Scientist: The target is the integron gene cassette protein from bacteria, and the binder is a nanobody.
Target sequence: MAEGSDREISVDDSISVEPLDADKVQRIQTFLGLAGLQGAPSLSDAGIFYVRPHDGISLGSSRVESALQHLKTQYHQLRFELLSE
Starting binder sequence: QVQLQESGGGLVQAGGSLRLSCAVSGITFVMDYMYWYRQAPGKQRELVAIIDKRLRTDYADSAKGRFTISRDNTKNTVYLQMDNLKPEDTAVYYCNAFDRTPGYWGQGTQVTVSS

Predicted structure:
Amino acid sequence: MAEGSDREISVDDSISVEPLDADKVQRIQTFLGLAGLQGAPSLSDAGIFYVRPHDGISLGSSRVESALQHLKTQYHQLRFELLSE
Amino acid sequence: QVQLQESGGGLVQAGGSLRLSCAVSGITFVMDYMYWYRQAPGKQRELVAIIDKRLRTDYADSAKGRFTISRDNTKNTVYLQMDNLKPEDTAVYYCNAFDRTPGYWGQGTQVTVSS
């Protein structure tokens, strides 16, 4: 079942949010790039990772949806928030 | 080949200011996300500030109110203005850029804040 991947709430308050692990951020960003996405962690809101499409990439594509589902599974302590712009 | 070159580090007394620069060369396009990280001795490299190509910014709690990230897209250069520096800010500061492919890193610039 495909989800819109808008928001996923974690109830695990043991998530470490500061300082962020540079290697984890880079792994996530590299994976996003393969799907035509880009993103950065929120430094203001712990546990949130903002995701945006690169120019010309459709938000509704199956490749985008699959990538976000994989990230939610792999990094279940993070909340991936898809931004349209 | 893409290269990032940091500059502007040095020794400064607590309460002082420094302005770091990071010039990106070897490309003709504007990088989407640009970052400042820092790494103090014996600690993990930590993210300090983020700016995107539309000039939206975000800051680590340790930097809020004291540091300002900015960029000049015509020069493909990102800056970090650091004010009211504290000994805890002593670290090597790294510029990082990421756009679809593995990230690009500068060599780092040392910032030392004496009390």
């Amino acid at each position: 079942m495909a989800e819109g991947s808008d928001r996923e709430i974690s109830v695990d308050d043991s998530i470490s949010v500061e300082p962020l692990d540079a290697d984890k951020v880079q792994r996530i960003q590299t994976f996003l790039g393969l799907a035509g996405l880009q993103g950065a962690p929120s430094l203001s809101d712990a546990g949130i990772f903002y995701v945006r499409p690169h120019d010309g990439i459709s938000l509704g594509s199956s490749r985008v949806e699959s990538a976000l589902q994989h990230l939610k599974t792999q990094y279940h302590q993070l909340r991936f928030e898809l931004l349209s712009e | 080949q893409v290269q990032l070159q940091e500059s502007g580090g040095g020794l400064v007394q607590a309460g002082g200011s420094l302005r770091l620069s990071c010039a990106v060369s070897g490309i003709t396009f504007v990088m989407d996300y640009m970052y400042w990280y820092r790494q103090a001795p014996g600690k993990q490299r930590e993210l300090v500030a983020i700016i995107d190509k539309r000039l939206r910014t975000d800051y680590a709690d340790s930097a809020k109110g004291r540091f300002t990230i900015s960029r000049d897209n015509t020069k493909n250069t990102v800056y970090l203005q650091m004010d009211n520096l504290k000994p805890e800010d002593t670290a090597v500061y790294y510029c990082n850029a990421f756009d679809r492919t593995p990230g690009y890193w500068g060599q780092g610039t040392q910032v030392t804040v004496s009390s």
Every structure here is computed, and whether a mutation strengthens, weakens or leaves binding alone is a computational judgement too, not a measurement. The first step is D52->F, in CDR2. Is that variant worse at binding than the template?

Colleague: Yes, it is predicted to be worse. In the template, the binder's D52 only grazes the target's R52. With F52, the model gives no dependable placement, so there are no new contacts to read. A likely reason is that a large, apolar ring is a poor neighbor for a charged arginine. The template stays as it was.

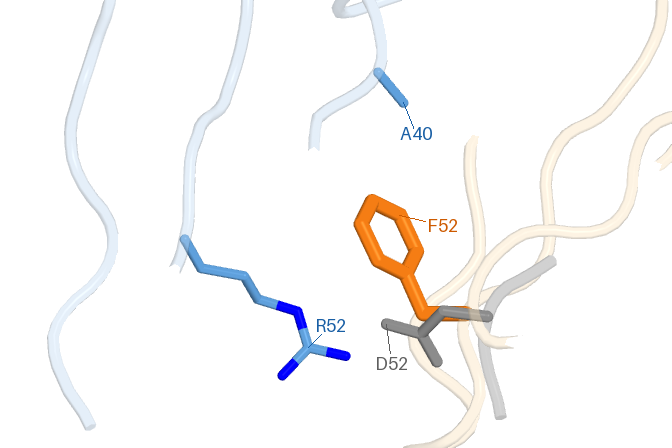
Close-up of D52->F, with the old side chain in gray, the new one in orange and the target's A40 and R52 in blue. Here and below, any dashes link polar atoms that lie close in one sampled model; the text follows the consensus of the predictions, so the two can differ.

Scientist: The next step combines Y33->T in CDR1, D58->E in CDR2 and R100->H in CDR3. Do these undermine what the template already does well?

Colleague: Yes, the prediction is that they undermine it badly. In the template, Y33 lies against the target's G39 and A40 and hydrogen-bonds to its R52. D58 hydrogen-bonds to S44 and to the backbone of L43 and S44, while R100 rests on H54. The triple variant has no trustworthy modelled pose, so the contacts can't say which mutation matters most. Threonine does lack the aromatic ring that Y33 offers, which may contribute. None of the three is kept.

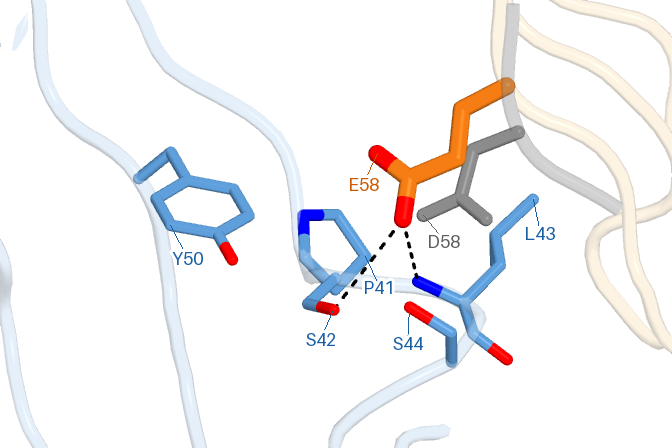
Close-up of D58->E, with the target's P41, S42, L43, S44 and Y50.

Scientist: Now F98->Y, alone, in CDR3. Does it hurt the binder's binding?

Colleague: No, it is predicted to help. F98 packs against the target's Q29 and T30. Y98 still packs on Q29, and it adds hydrogen bonds to T30 and to the backbone of both residues. W105, in the framework, loses its packing on Q26. The probable gain is the hydroxyl, which lets an aromatic side chain also make polar contacts on a polar patch. Y98 joins the template.

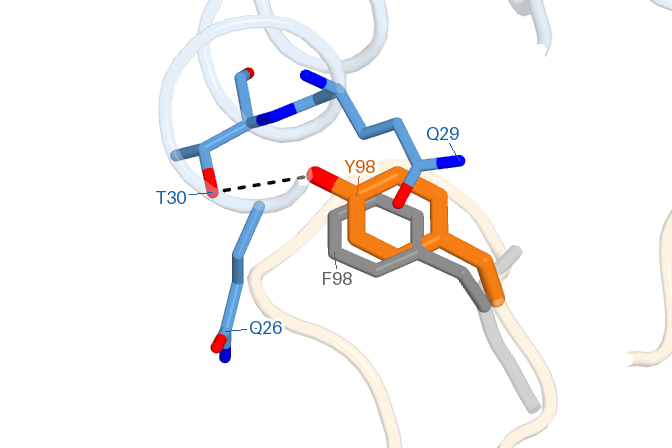
Close-up of F98->Y, with the target's Q26, Q29 and T30.

Scientist: With Y98 in place, the step is D32->V in CDR1. Would the binder hold onto the target more firmly?

Colleague: No, less firmly, by prediction. D32 packs on the target's Q38 and hydrogen-bonds to it. V32 makes no lasting contact with the target, although Y98 now reaches Q38. Valine's side chain can't hydrogen-bond, which probably explains the loss beside a polar glutamine. D32 stays.

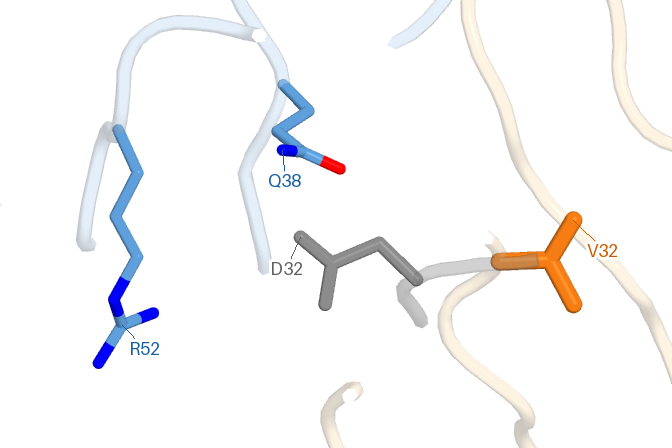
Close-up of D32->V, with the target's Q38 and R52.

Scientist: Position 32 comes up again, as D32->N, together with R100->F and T101->Q in CDR3. Is this variant worse than the template?

Colleague: Yes, it is computed to be worse. N32 keeps both the packing and the hydrogen bond to the target's Q38. F100, however, loses R100's contact with H54, and Q101 finds no steady partner where T101 had only brushed T30. W105 picks up A22. The lost H54 contact is a plausible cause, but the three mutations came together, so it isn't proven. The template is unchanged.

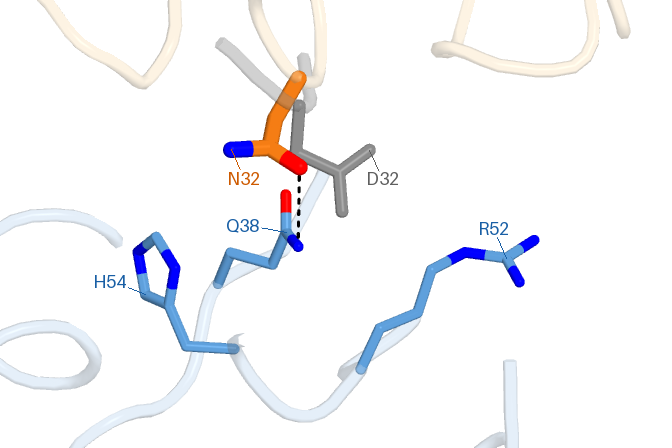
Close-up of D32->N, with the target's Q38, R52 and H54.

Scientist: Next is Y59->L, at the edge of CDR2. Does it undermine what the template does well?

Colleague: No, it is predicted to build on it. The contacts don't really explain why. Both Y59 and L59 make only marginal contact with the target's L43. Elsewhere, Y98 gains packing on Q26 but gives up its hydrogen bond to the backbone of Q29. L59 is carried forward alongside Y98.

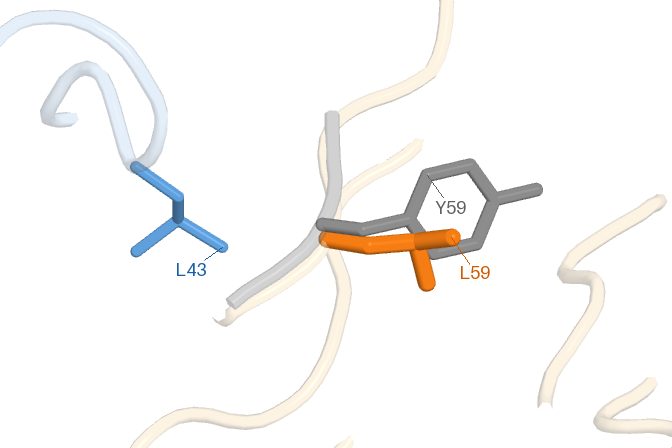
Close-up of Y59->L, with the target's L43.

Scientist: The next step joins Y35->P in CDR1, R56->Y in CDR2 and Y98->W in CDR3. Does it hurt binding?

Colleague: Yes, the predicted harm is large. Y35 packs on the target's Q29 and A40, and hydrogen-bonds to Q29 and to the backbone of G39; P35 keeps none of that. Y56 loses R56's hydrogen bond to the backbone of E85. W98 still packs on Q29, but trades Q26 for Q38. Y33 also loses its contacts with R52. Proline has neither a ring to stack nor a hydroxyl, so it may well be costly, though the step doesn't isolate it. All three are dropped.

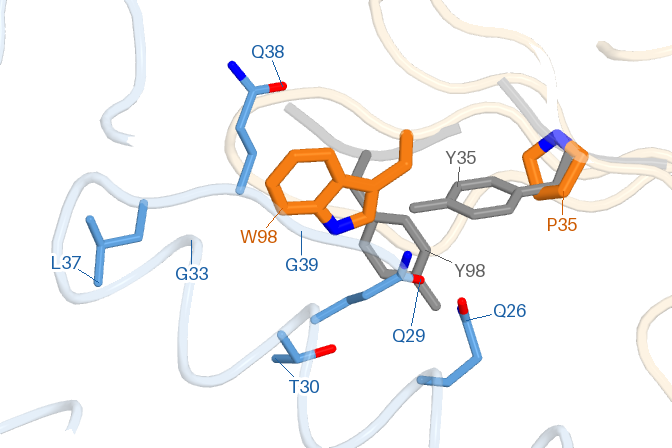
Close-up of Y98->W and Y35->P, with the target's Q26, Q29, T30, G33, L37, Q38 and G39.

Scientist: Then D58->N, Y98->D and R100->Y together. Would that grip the target more firmly?

Colleague: No, far less firmly, according to the prediction. The template's D58 hydrogen-bonds around L43 and S44, Y98 packs on Q26 and Q29, and R100 packs on H54. The variant's modelled pose is too uncertain to show what replaces them. Aspartate at 98 would remove the aromatic surface, a possible factor among three. The template holds.

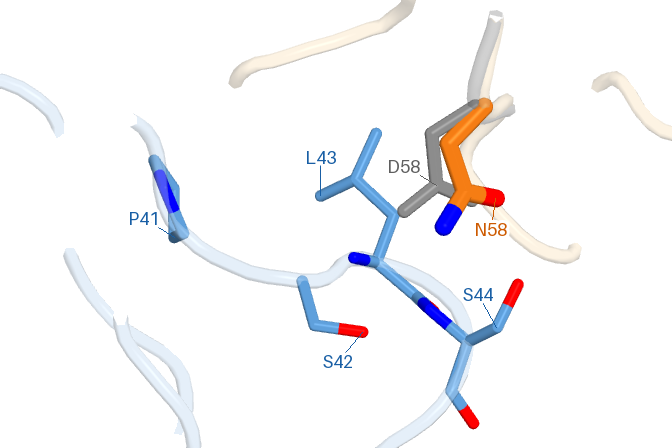
Close-up of D58->N, with the variant laid onto the earlier design's pose and the target's P41, S42, L43 and S44.

Scientist: Now Y33->F and Y35->D in CDR1, with L59->F in CDR2. Is this one worse than the template?

Colleague: Yes, much worse, as predicted. Y33 covers the target's Q38, G39, A40 and R52 and hydrogen-bonds to R52, while Y35 holds Q29 and G39. No reliable arrangement emerges for the variant. F33 would keep the ring, whereas D35 would swap an aromatic side chain for a small charged one, so D35 is the more drastic change chemically. That is only a suspicion, since the mutations came together. None is kept.

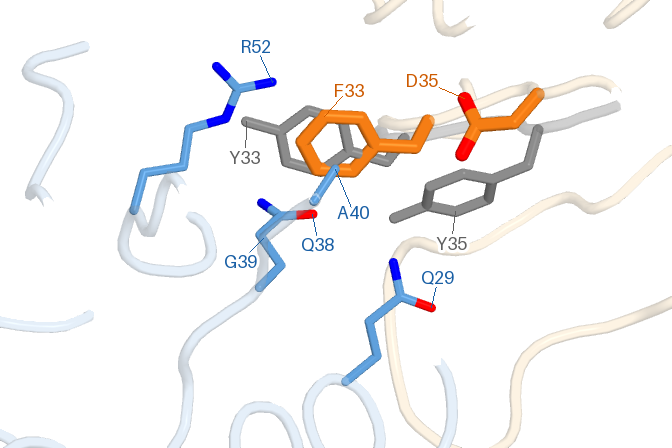
Close-up of Y33->F and Y35->D, with the target's Q29, Q38, G39, A40 and R52.

Scientist: Back to position 52, with D52->H alone. Does it undermine the template's strengths?

Colleague: Yes, it is predicted to undermine them. In the current template, D52 forms a salt bridge with the target's R52. H52 packs on that arginine instead and hydrogen-bonds to Q38. Around it, D32 loses its own salt bridge with R52 and turns to H54, while R54 and R56 lose contacts with E85. Histidine is bulkier and lacks aspartate's negative charge, so it probably suits the arginine less well. D52 remains.

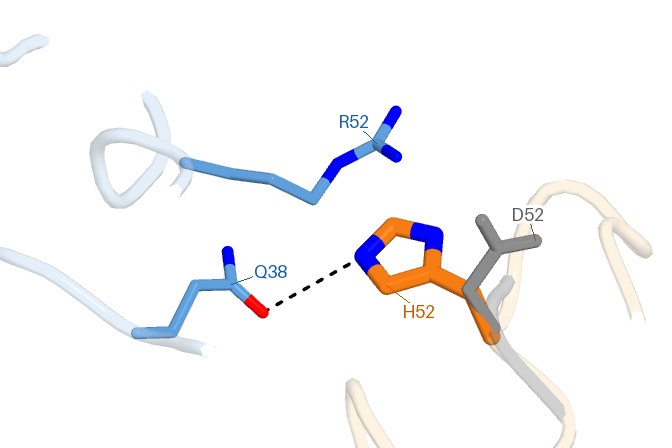
Close-up of D52->H, with the target's Q38 and R52.

Scientist: The following step is Y35->R, R56->Y and R100->Y. Does it hurt the binder's binding?

Colleague: Yes, severely, by prediction. It removes Y35's contacts with the target's Q29, G39 and A40, R56's hydrogen bond to the backbone of E85, and R100's packing on H54. The model settles on no credible pose, so nothing shows what the new side chains do. Replacing the aromatic Y35 with a long charged chain may be part of the problem, but the blame can't be divided. The template is unchanged.

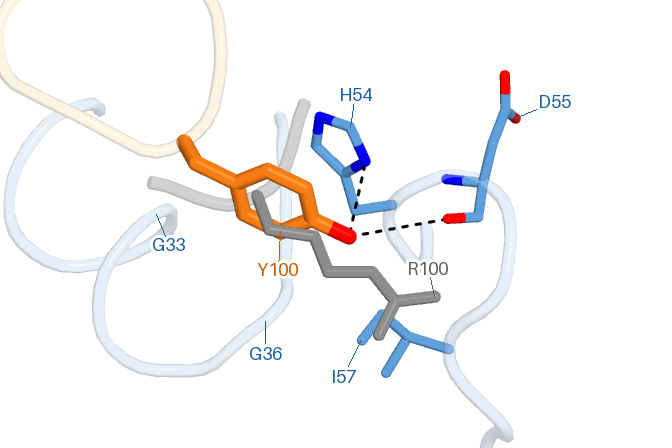
Close-up of R100->Y, with the target's G33, G36, H54, D55 and I57.

Scientist: Next come Y33->F in CDR1, I50->W in CDR2 and Y98->F in CDR3. Would this combination hold the target more firmly?

Colleague: Yes, more firmly, the prediction says. F33 gives up the hydrogen bond to the target's R52 but keeps the packing and extends it to L83. I50 packs on A40, P41 and L43; W50 packs on A40, L43 and the target's Y50, and hydrogen-bonds to the backbone of P41. F98 still packs on Q26 and Q29. Nearby, Y37 and N96 each gain a hydrogen bond to Q26. The broader aromatic surface is a reasonable explanation, though no single mutation can claim the gain. All three enter the template, so position 98 is phenylalanine again.

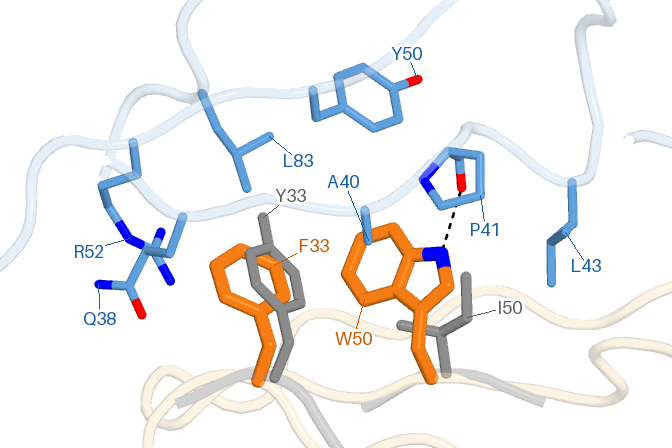
Close-up of Y33->F and I50->W, with the target's Q38, A40, P41, L43, Y50, R52 and L83.

Scientist: On that template, D52->N. Is it worse at binding?

Colleague: No, the two are predicted to be comparable. N52 loses the salt bridge with the target's R52 and only skims L83. At the same time, R56 no longer sits close to R52, which would ease a clash of like charges. That relief may offset the lost salt bridge. With no predicted gain, the template keeps D52.

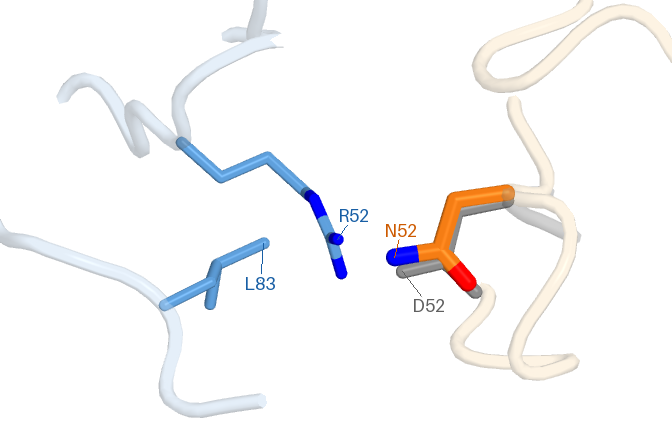
Close-up of D52->N, with the target's R52 and L83.

Scientist: Then three in CDR2: W50->D, D52->Y and R56->M. Do they undermine what the template does well?

Colleague: Yes, heavily, in the prediction. W50's packing on A40, L43 and the target's Y50 is at stake, along with D52's salt bridge to R52 and R56's contacts with L83 and the backbone of S84. The variant yields no pose worth reading. D50 would put a small charged group where a broad aromatic one had packed, a likely but unisolated contributor. None is carried forward.

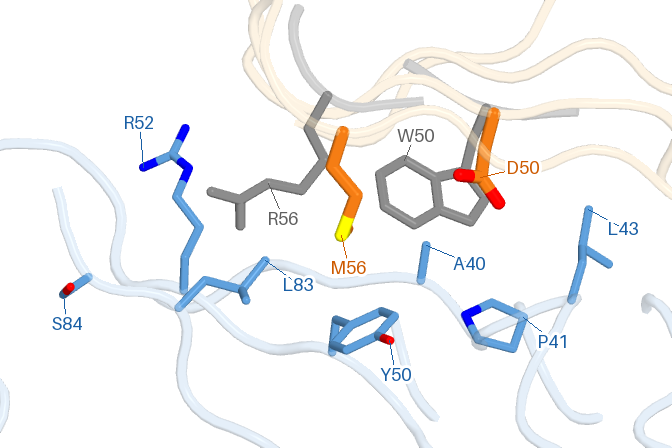
Close-up of W50->D and R56->M, with the target's A40, P41, L43, Y50, R52, L83 and S84.

Scientist: Now D58->W alone. Does it hurt binding?

Colleague: Yes, by a large margin, as predicted. D58 hydrogen-bonds to the target's S44 and to the backbone of L43. W58 packs on S42, Y50 and L83 instead, but those hydrogen bonds vanish, as do K64's to S44 and those of Y37 and N96 to Q26. The extra aromatic surface apparently doesn't repay the lost polar contacts. D58 stays.

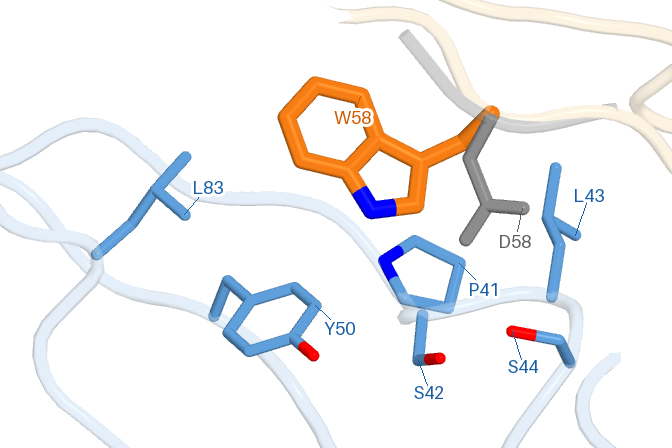
Close-up of D58->W, with the target's P41, S42, L43, S44, Y50 and L83.

Scientist: Next, F33->Y, L59->F and N96->D together. Would the binder hold on more firmly?

Colleague: No, much less firmly, by prediction. Y33 regains a hydrogen bond to the target's R52 but loses its packing on R52 and L83. F59 still only touches the fringe of L43, and D96 keeps the hydrogen bond to Q26. Y37's bond to Q26, K64's to S44 and R56's packing on L83 all disappear. These losses fit a weaker interface, but they don't explain so large a drop or single out a mutation. The template stands.

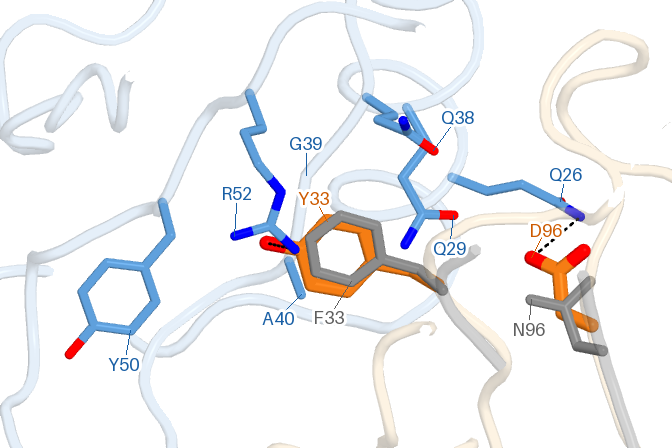
Close-up of F33->Y and N96->D, with the target's Q26, Q29, Q38, G39, A40, Y50 and R52.

Scientist: And D32->S, D52->R and F98->L. Is this variant worse than the template?

Colleague: Yes, far worse, the prediction says. S32 barely meets Q38 and loses D32's salt bridge with the target's R52. The binder's R52 now crowds the target's R52, though it also forms a salt bridge with E85. L98 keeps Q29 but loses Q26. Swapping two acids beside an arginine for a neutral and a positive residue probably hurts, with L98's share unknown. All three are rejected.

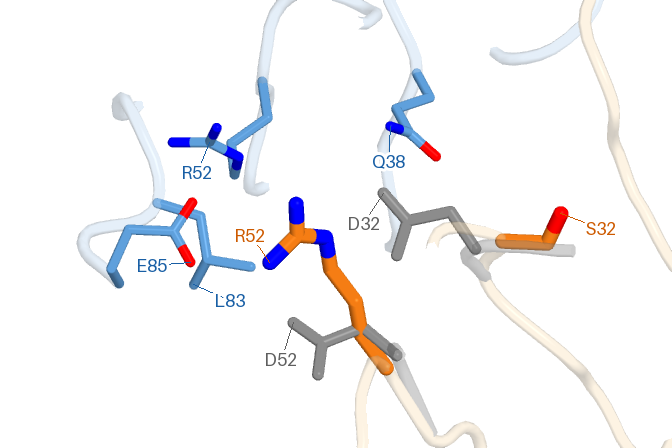
Close-up of D52->R and D32->S, with the target's Q38, R52, L83 and E85.

Scientist: So which design comes out best, and how does it differ from the start?

Colleague: It is the template from the F33, W50 and F98 step, predicted to bind far better than the start. It differs by Y33->F, I50->W and Y59->L.
Final binder sequence: QVQLQESGGGLVQAGGSLRLSCAVSGITFVMDFMYWYRQAPGKQRELVAWIDKRLRTDLADSAKGRFTISRDNTKNTVYLQMDNLKPEDTAVYYCNAFDRTPGYWGQGTQVTVSS

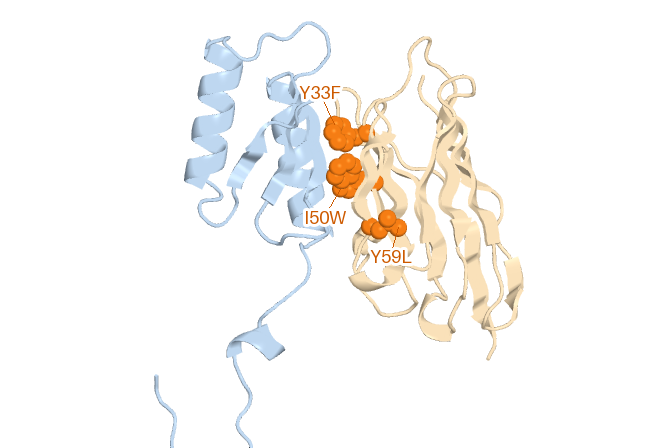
The whole final complex, with the target in pale blue, the binder in pale orange and the side chains that differ from the start as orange spheres.

Scientist: What does this target want from a binder?

Colleague: The predictions favor aromatic side chains over its center. Position 33 suits phenylalanine or tyrosine against Q38, G39 and A40, and tryptophan at 50 fits around A40, P41 and L43. Tyrosine at 35 serves Q29 and G39; proline, aspartate and arginine there all appear in much weaker combinations. At 98, phenylalanine and tyrosine both do well beside Q29, while tryptophan, leucine and aspartate appear only in failing groups.

Around that center, polarity and charge matter. Aspartate at 58 looks important for L43 and S44: tryptophan alone is predicted to cost a lot, and glutamate and asparagine fare badly in combinations. Aspartate at 32 serves Q38 and R52, and valine alone is predicted to weaken binding. At 52, near the target's R52, aspartate and asparagine look equivalent, while phenylalanine and histidine are each disfavored. Arginine at 56 and 100 is best left alone, though its replacements were never isolated. Leucine at 59 is favored over tyrosine, for reasons the contacts leave open.

What to avoid, then, is apolar bulk beside the target's R52, added positive charge next to it, and trading the hydrogen bonds at S44 for more surface.